The target is exodeoxyribonuclease I from Gammaproteobacteria.

Target sequence: MHATIAMAKLVKQAQPRLFDYLLQHRNKHKLNALIDVAEMTPLMHVSGMFGAARGNTSWVSPLAWHPDNKNAVIMCDLAGDITPLLELNADELRERLYTRRDQLAADQAPVPIKLVHINKCPVLAPAKTLLPENADRLGIDRQACLDNLKVLRQHPEIREKVVAIFAEAAPFTPNDDVDAKLYDGFFSDADKAAMRIIQQTKPQNLPALDLTFSDGRMKELLFRFRARNYPNTLDDAEQRRWLQHRQEVLSAERVQSYILQLESLYNLHEGDKEKMALLKALFDYGKQLVG

Starting minibinder sequence: MSKEDEKILEALLGRLAELAQIKFALEEKLEESGGKDKELKKALKIVKEKIEVVVKETENFLEKQDDDDDEVEFFRNLLAFFKIFM

In silico complex, binder last:
């Protein structure tokens, strides 16, 4: 009896209007109206890049539109450490942004910016539509975000620096060149037959080759390894795919499924020394996803 | 994504939002009682079990959808957001 009464009184706190708002504001034209780079008006944003411990959610501030892509806005994560934006020049910011995440020193704060593509159904709403108690449940330190926003508004040179990062992207040299010499450090000779087939296959024919890895899950695991260790090498479609994958993989259930699939393959191929070396590398990568 | 599939996802997520409201309300009331109210504990257990069912239904539905569809990615992000309320 009193549980029924309590339920009726408390339905209001979950912000059903926020849910409806998010549904109605997923298209490019409505999202473009939310973005005010001149005022740096803060937005709530949901993305796997923020991490499951933060509910995939943060407050962001639009700093500038991308210089070459009219659908992309350069956002600052207001919950991040903005010190790099204040202290580093554009070249230093670009270098740190292009550095693999696992290669940053413990005392190097990551650059707290990301691109948001308004034509790809991002989850955005005005930051103020999230009630204070719900922001607290998400672990959003609202005062810290507002303090960072105040600093960003007082330093207009940051806007020019972040635009410069994307206007003059450094020349790209891929680390996963299929030359056998480049693969000696990551893949054993056990991978060489599959890598030769990939090297000899034109890009448009690559989907037909996933049978070489016993099934398509091996190709997916290699993509995930690239994305985690070499995020700078991903094109726009691969970056979207990686962001979606990070949201799914950070669940403990999906990591457990990944490990069980590797154990199954391990048992099937126990006598194949070259395949076992590849499987061990993929197993060690899967352990890193948990840690 | 089809318009029928979109309506199904909207209904599932709307139901999760409602259940999350009820869960938070019950947790707050239980805390106010010092954790002693047995009827609130029973109600909270029922709501948590219902949330798990609807989350699994929503996840199964999304798994059948095209991974390259931006609207599917939007709904996956929305589920991830509301799971924190749950």
């Amino acid at each position: 009896m009193h549980a029924t009464i309590a339920m009726a009184k408390l339905v209001k706190q979950a912000q059903p209007r926020l849910f409806d708002y998010l549904l109605q504001h997923r298209n490019k034209h409505k999202l473009n109206a939310l973005i005010d780079v001149a005022e740096m008006t803060p937005l709530m944003h949901v993305s796997g890049m923020f991490g499951a411990a933060r509910g995939n959610t943060s407050w962001v501030s639009p700093l500038a539109w991308h210089p070459d892509n009219k659908n992309a806005v350069i956002m600052c994560d207001l919950a991040g450490d903005i010190t790099p934006l204040l202290e580093l020049n554009a070249d230093e910011l670009r270098e740190r942004l292009y550095t693999r995440r696992d290669q940053l020193a413990a005392d190097q704060a990551p650059v707290p910016i990301k691109l948001v593509h308004i034509n790809k159904c991002p989850v955005l709403a005005p930051a103020k539509t999230l009630l204070p108690e719900n922001a607290d449940r998400l672990g959003i330190d609202r005062q810290a975000c507002l303090d960072n926003l105040k600093v960003l508004r007082q330093h207009p040179e940051i806007r020019e620096k972040v635009v410069a990062i994307f206007a003059e992207a450094a020349p790209f040299t891929p680390n996963d060149d299929v030359d056998a010499k480049l693969y000696d450090g990551f893949f054993s000779d056990a991978d060489k037959a599959a890598m030769r087939i990939i090297q000899q296959t034109k890009p448009q024919n690559l989907p037909a080759l996933d049978l070489t890895f016993s099934d398509g899950r091996m190709k997916e695991l290699l993509f995930r390894f690239r994305a985690r260790n070499y995020p700078n090498t991903l094109d726009d479609a691969e970056q979207r795919r990686w962001l979606q994958h990070r949201q799914e993989v950070l669940s403990a259930e999906r990591v457990q499924s990944y490990i069980l699939q590797l154990e199954s393959l391990y048992n099937l191929h126990e006598g194949d020394k070259e395949k076992m070396a590849l499987l061990k590398a993929l197993f060690d990568y899967g352990k890193q996803l948990v840690g | 994504m089809s318009k029928e599939d979109e309506k199904i996802l909207e209904a599932l997520l709307g139901r999760l939002a409602e259940l999350a409201q009820i869960k938070f309300a019950l947790e707050e009331k239980l805390e106010e009682s010092g954790g002693k109210d047995k009827e609130l504990k029973k109600a909270l257990k029922i709501v948590k079990e219902k949330i798990e069912v609807v989350v699994k239904e929503t996840e199964n539905f999304l798994e059948k959808q095209d991974d390259d569809d931006d609207e599917v990615e939007f709904f996956r992000n929305l589920l991830a957001f509301f799971k924190i309320f749950m």

All structures and binding outcomes described here are computed predictions, not experimental measurements.

## Candidate 1: D70K

Binder Asp70, in helix 3, rests against target Lys120, and D70K reverses its charge. The variant has lower predicted affinity than the starting design, which remains the reference, the best design so far. No reliable bound arrangement emerges, but repulsion between the new lysine and Lys120 is a plausible cause.

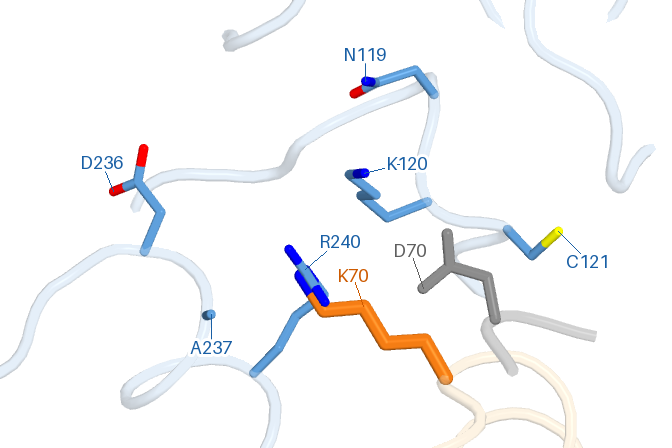
D70K overlaid on the earlier pose near target Lys120, Cys121 and Arg240, with the old side chain gray, the new one orange and target residues blue. These views use one predicted model apiece and draw its polar contacts as dashes; a bond that most other predictions lack is treated as absent in the text.

## Candidate 2: F74Y

Binder Phe74, in helix 3, nestles among target Leu23, Arg26, Cys121 and Val123. With F74Y, the binder ends up binding worse in the prediction, and the reference stands. Its placement is uncertain, though this largely nonpolar site may have no room or partner for a hydroxyl.

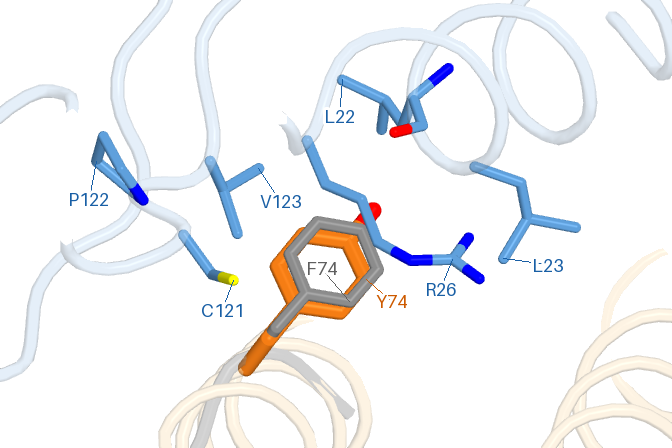
F74Y overlaid on the earlier pose, among target Leu23, Arg26, Cys121 and Val123.

## Candidate 3: F81Y

Further along helix 3, Phe81 contacts target Leu18, Met44, Val46, Thr57 and Leu138. Grafting F81Y onto the reference loosens its predicted grip, so phenylalanine stays. Again there is no dependable model of the complex. Burying a hydroxyl in a hydrophobic pocket probably costs more in lost hydration than it returns.

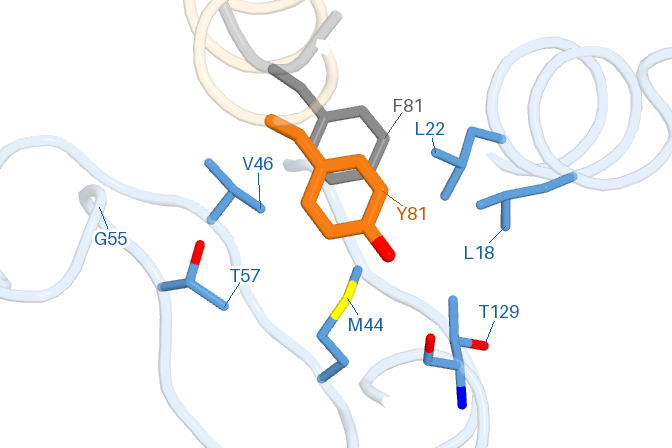
F81Y with target Leu18, Met44, Val46 and Thr57.

## Candidate 4: Q21S

Binder Gln21, in helix 1, lies against target Ala14 and Pro16. Variant Q21S has higher predicted affinity and becomes the reference. Ser21 touches target Lys12 instead, while binder Phe81 loses contact with target Leu138. The smaller side chain may let helix 1 settle more comfortably against the target.

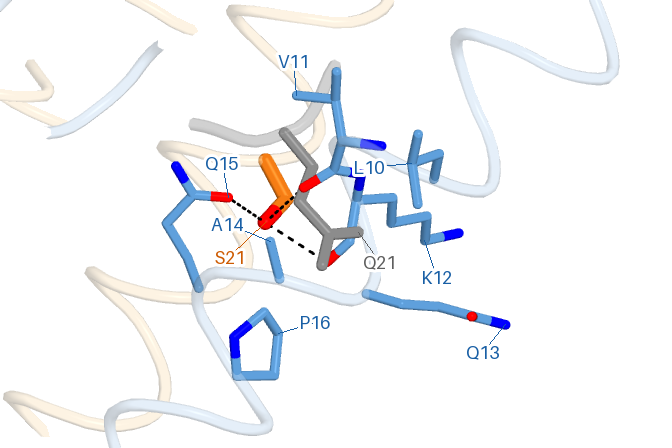
Q21S beside target Lys12, Gln13, Ala14 and Pro16.

## Candidate 5: D70Y

D70Y puts an aromatic ring in place of the aspartate that meets target Lys120. The binder ends up with far better predicted binding, and the mutation is carried forward. Tyr70 covers target Cys121 as well as Lys120. Elsewhere, binder Ala20, Phe24 and Ala80 gain contacts with target Gln15, Lys12 and Asn56, respectively. A ring can lie along the hydrocarbon part of a lysine, so this site seems to reward broad packing more than an opposite charge.

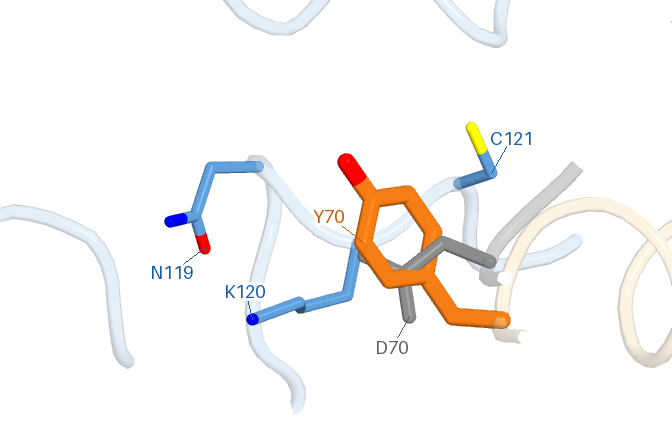
D70Y beside target Asn119, Lys120 and Cys121.

## Candidate 6: L13F/A80Q/F81V

In the binder, Leu13 of helix 1 touches target Phe19, Ala80 touches Asn56, and Phe81 now sits among Leu18, Leu22, Met44, Val46 and Thr129. Grafting L13F/A80Q/F81V onto the reference weakens its modelled hold, and the set is dropped.

Phe13 finds no stable partner, and Val81 reaches only target Leu18 and Leu22. Gln80 meets target Val46 and hydrogen-bonds to the backbone of Gly55. Lost hydrophobic packing probably outweighs that bond, although the individual effects cannot be separated.

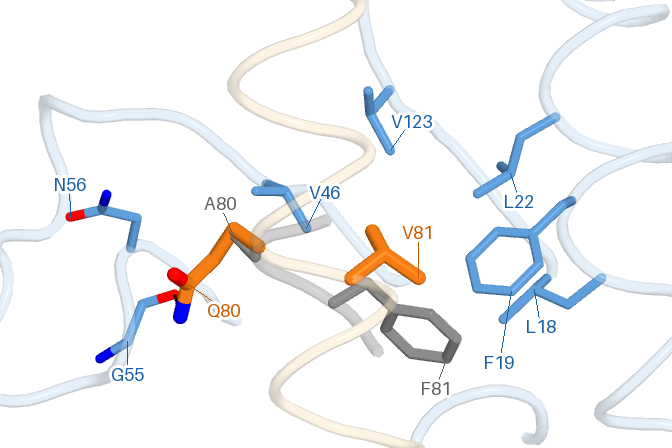
F81V and A80Q with target Leu18, Leu22, Val46, Gly55 and Asn56.

## Candidate 7: E10A/A17K/F75Y

In helix 1, Glu10 touches target Leu23 and forms a salt bridge with Arg26, while Ala17 faces Gln15 and Pro16. Binder Phe75, in helix 3, also rests on Leu23. Variant E10A/A17K/F75Y has much lower predicted affinity, and the reference is kept.

Ala10 makes no lasting contact, Lys17 pairs with target Asp20, and Tyr75 adds a hydrogen bond to target Arg26. Binder Glu31 and Glu63 gain salt bridges, but Glu6 loses its own with Arg26. The new polar pairs apparently cannot replace the contacts lost along helix 1.

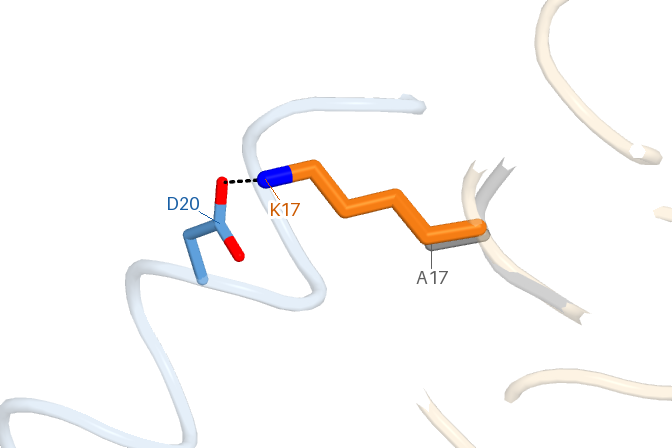
A17K and target Asp20, with the old binder overlaid on the new pose.

## Candidate 8: E10I/F24Y/E31A

This candidate also replaces Glu10, the partner of target Leu23 and Arg26. In the same helix, Phe24 contacts target Lys12 and Gln15, and Glu31 has no consistent contact. With E10I/F24Y/E31A, the binder is predicted to bind better, and all three mutations enter the reference.

Ile10 gives up the salt bridge but lies against both Phe19 and Leu23 of the target. Tyr24 keeps only Lys12, and Ala31 stays clear. Extending the hydrophobic patch with isoleucine is a reasonable explanation, though that mutation is not tested alone.

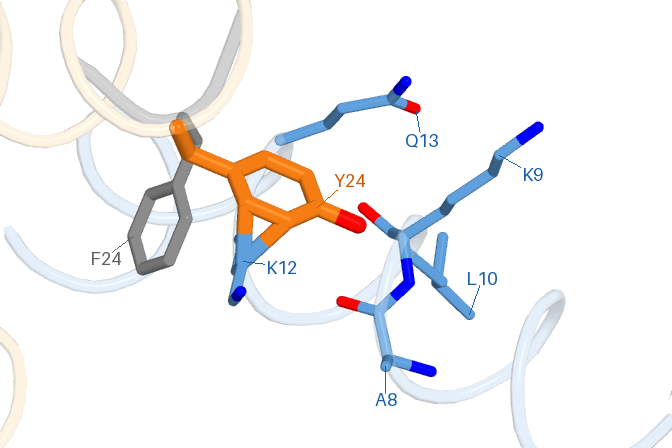
F24Y near target Lys9, Lys12 and Gln13, with the old binder overlaid on the new pose.

## Candidate 9: F75Y

Here the only change is to binder Phe75, which rests on target Leu23. Grafting F75Y onto the reference loosens its computed grip, so Phe75 is retained. Tyr75 keeps Leu23 and hydrogen-bonds to target Arg26, but other helix 3 contacts shift: Asn77, Phe81 and Ile84 gain partners, while Phe74 loses target Leu22 and Ala80 loses Asn56. The bond may not repay this rearrangement, since water already satisfies an exposed arginine.

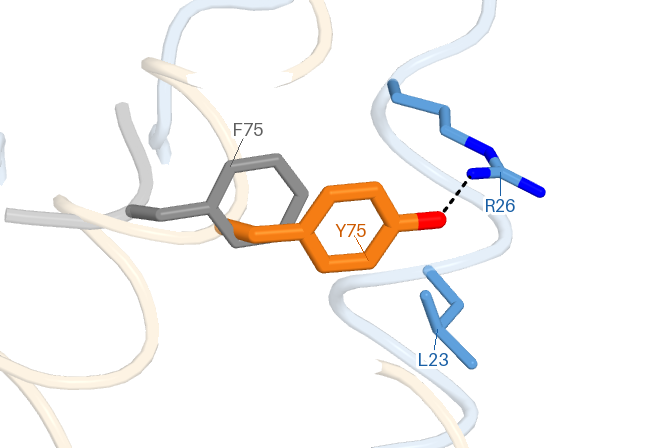
F75Y beside target Leu23 and Arg26.

## Candidate 10: A25V/I84A/F85L

Binder Ala25, in helix 1, now has no regular partner. At the end of helix 3, Ile84 touches target Gly55 and Leu138, and Phe85 touches Asn134. Variant A25V/I84A/F85L has predicted affinity similar to that of the reference and is not adopted.

Val25 only grazes target Gln13. Ala84 loses the isoleucine's packing but makes a backbone hydrogen bond to target Arg137, and Leu85 reaches Val11 and Thr129. Gains and losses may roughly cancel.

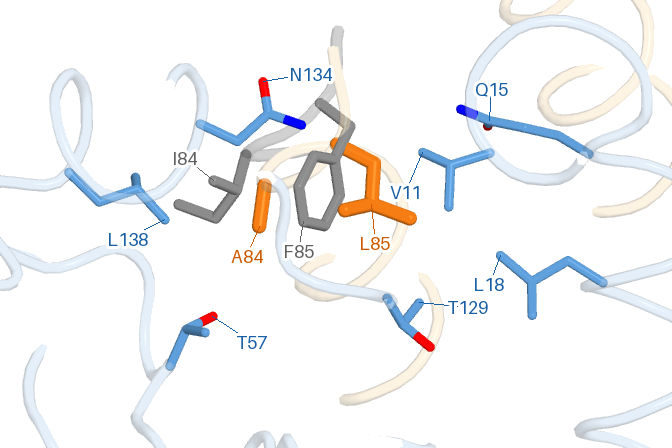
F85L and I84A near target Val11, Thr129, Asn134 and Leu138, with the old binder overlaid on the new pose.

## Candidate 11: Y70D

Y70D restores aspartate where binder Tyr70 covers target Lys120 and Cys121. The binder ends up binding worse in the model, so tyrosine stays. Asp70 holds only Lys120, and a new salt bridge from binder Glu71 to target Arg26 does not make up the difference. This supports the inference that the ring's wider contact matters.

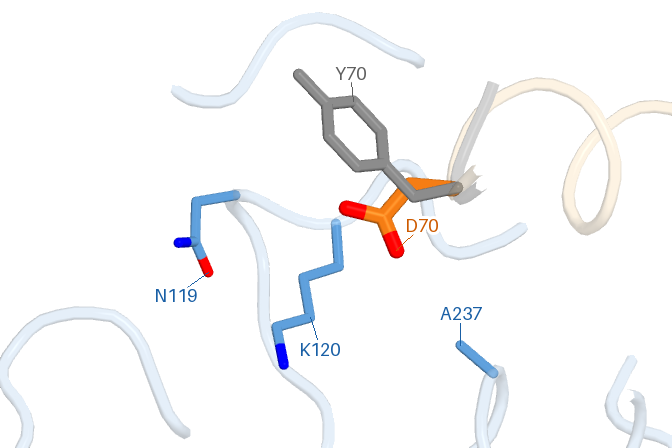
Y70D near target Asn119, Lys120 and Ala237, with the old binder overlaid on the new pose.

## Candidate 12: Y24F

Binder Tyr24 leans on target Lys12, and Y24F removes its hydroxyl. Grafting this onto the reference leaves the predicted grip about the same, and Tyr24 is kept. Phe24 makes the same contact, so the hydroxyl seems dispensable. The gain in candidate 8 therefore more likely comes from E10I, E31A or both.

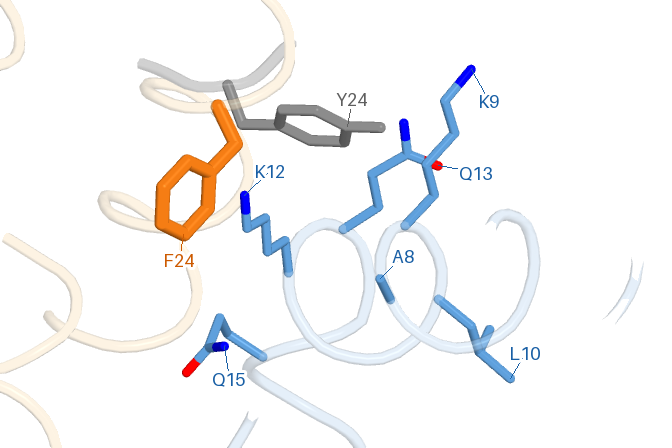
Y24F beside target Lys12, Gln13 and Gln15.

## Candidate 13: L13F/L78K/A80K

Binder Leu13 contacts target Phe19, Leu78 in helix 3 sits among Phe19, Leu22 and Val123, and Ala80 touches Asn56. Variant L13F/L78K/A80K has far lower predicted affinity, and the reference is unchanged. The complex cannot be modelled with confidence. A charge buried at position 78 is the likeliest cause, but either accompanying mutation could contribute.

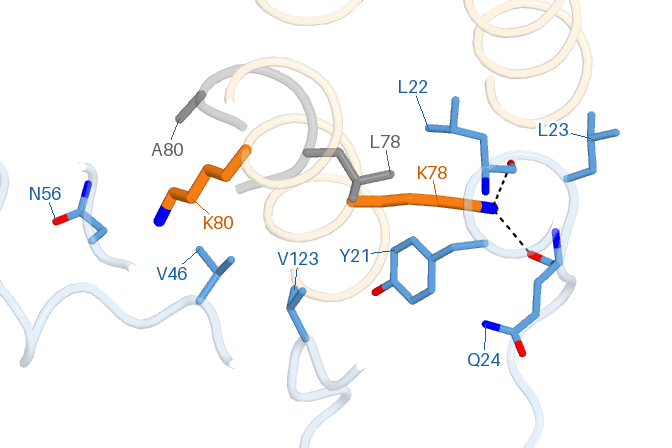
L78K and A80K with target Leu22, Leu23, Asn56 and Val123.

## Candidate 14: L26N/E49K/F85L

Neither Leu26 in binder helix 1 nor Glu49 in helix 2 has a persistent target contact, while Phe85 meets target Asn134. With L26N/E49K/F85L, the binder ends up with better predicted binding and becomes the reference.

Leu85 touches target Val11, a nonpolar partner that suits leucine, while Asn26 and Lys49 stay off the interface. However, F85L is also present in candidate 10, which shows no net gain. The other mutations may act through the binder's own fold or charge, and the contacts do not settle the cause.

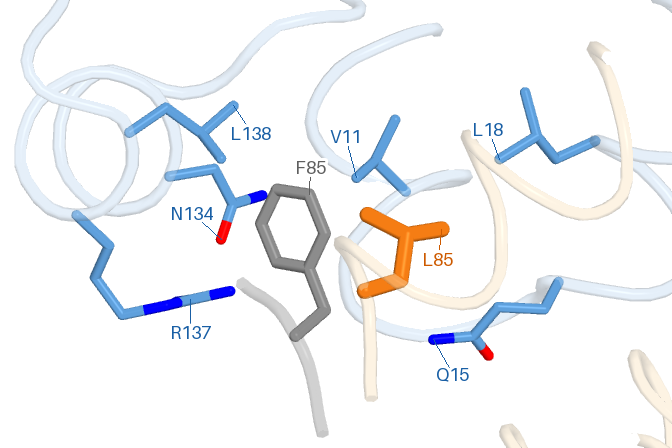
F85L near target Val11, Leu18 and Asn134.

## Candidate 15: A17L/D68W/F75H

Binder Ala17 faces target Gln15 and Phe19, Asp68 in the loop before helix 3 forms a salt bridge with Arg241, and Phe75 rests on Leu23. Grafting A17L/D68W/F75H onto the reference greatly loosens its predicted grip, and the set is discarded. No trustworthy bound structure results. Crowding at position 17, the lost salt bridge and a more polar ring at position 75 could each play a part.

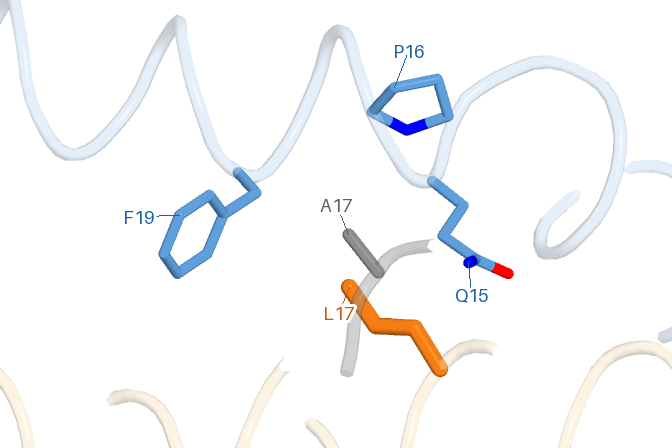
A17L beside target Gln15, Pro16 and Phe19.

## What the predictions favor

Candidate 14 is the best design overall. It carries E10I/Q21S/F24Y/L26N/E31A/E49K/D70Y/F85L, has a confidently modelled interface and is predicted to bind far better than the starting design.

Final sequence: MSKEDEKILIALLGRLAELASIKYANEEKLAESGGKDKELKKALKIVKKKIEVVVKETENFLEKQDDDDYEVEFFRNLLAFFKILM

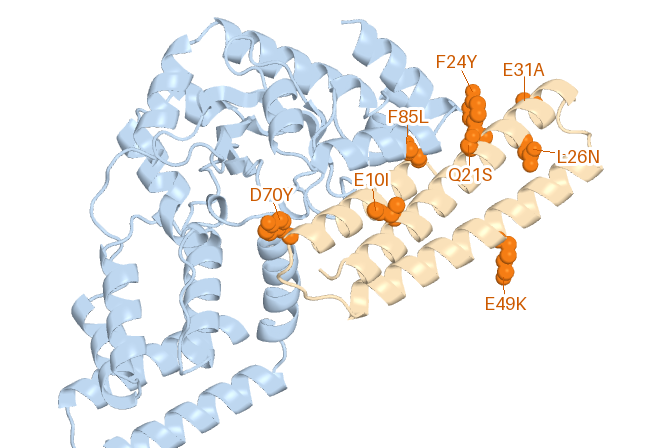
The final complex, with the target pale blue, the binder pale orange and side chains that differ from the start shown as orange spheres.

The predictions favor a hydrophobic face on binder helix 3. Phe74, Phe75, Leu78, Phe81 and Phe82 cover target Leu18, Phe19, Leu22, Leu23, Met44, Val46 and Val123, and Ile10 and Leu13 extend that face from helix 1. At its margins, the models prefer tyrosine at position 70, against target Lys120 and Cys121, and a small serine at position 21, which in the final design hydrogen-bonds to the backbone of target Gln13. Either phenylalanine or tyrosine serves at position 24, and leucine is accommodated at 85.

Acidic residues line the rim, with binder Glu6 pairing with target Arg26, Asp67 and Glu73 with Arg240, and Asp68 with Arg241, though none is tested alone.

The clearest things to avoid are tyrosine at binder positions 74, 75 and 81, and lysine or aspartate at 70. Combined mutations also argue, less firmly, against a charge at 78, a smaller residue at 81 and bulkier ones at 13 or 17. Against this target, a new hydrogen bond or salt bridge is not expected to make up for lost hydrophobic packing.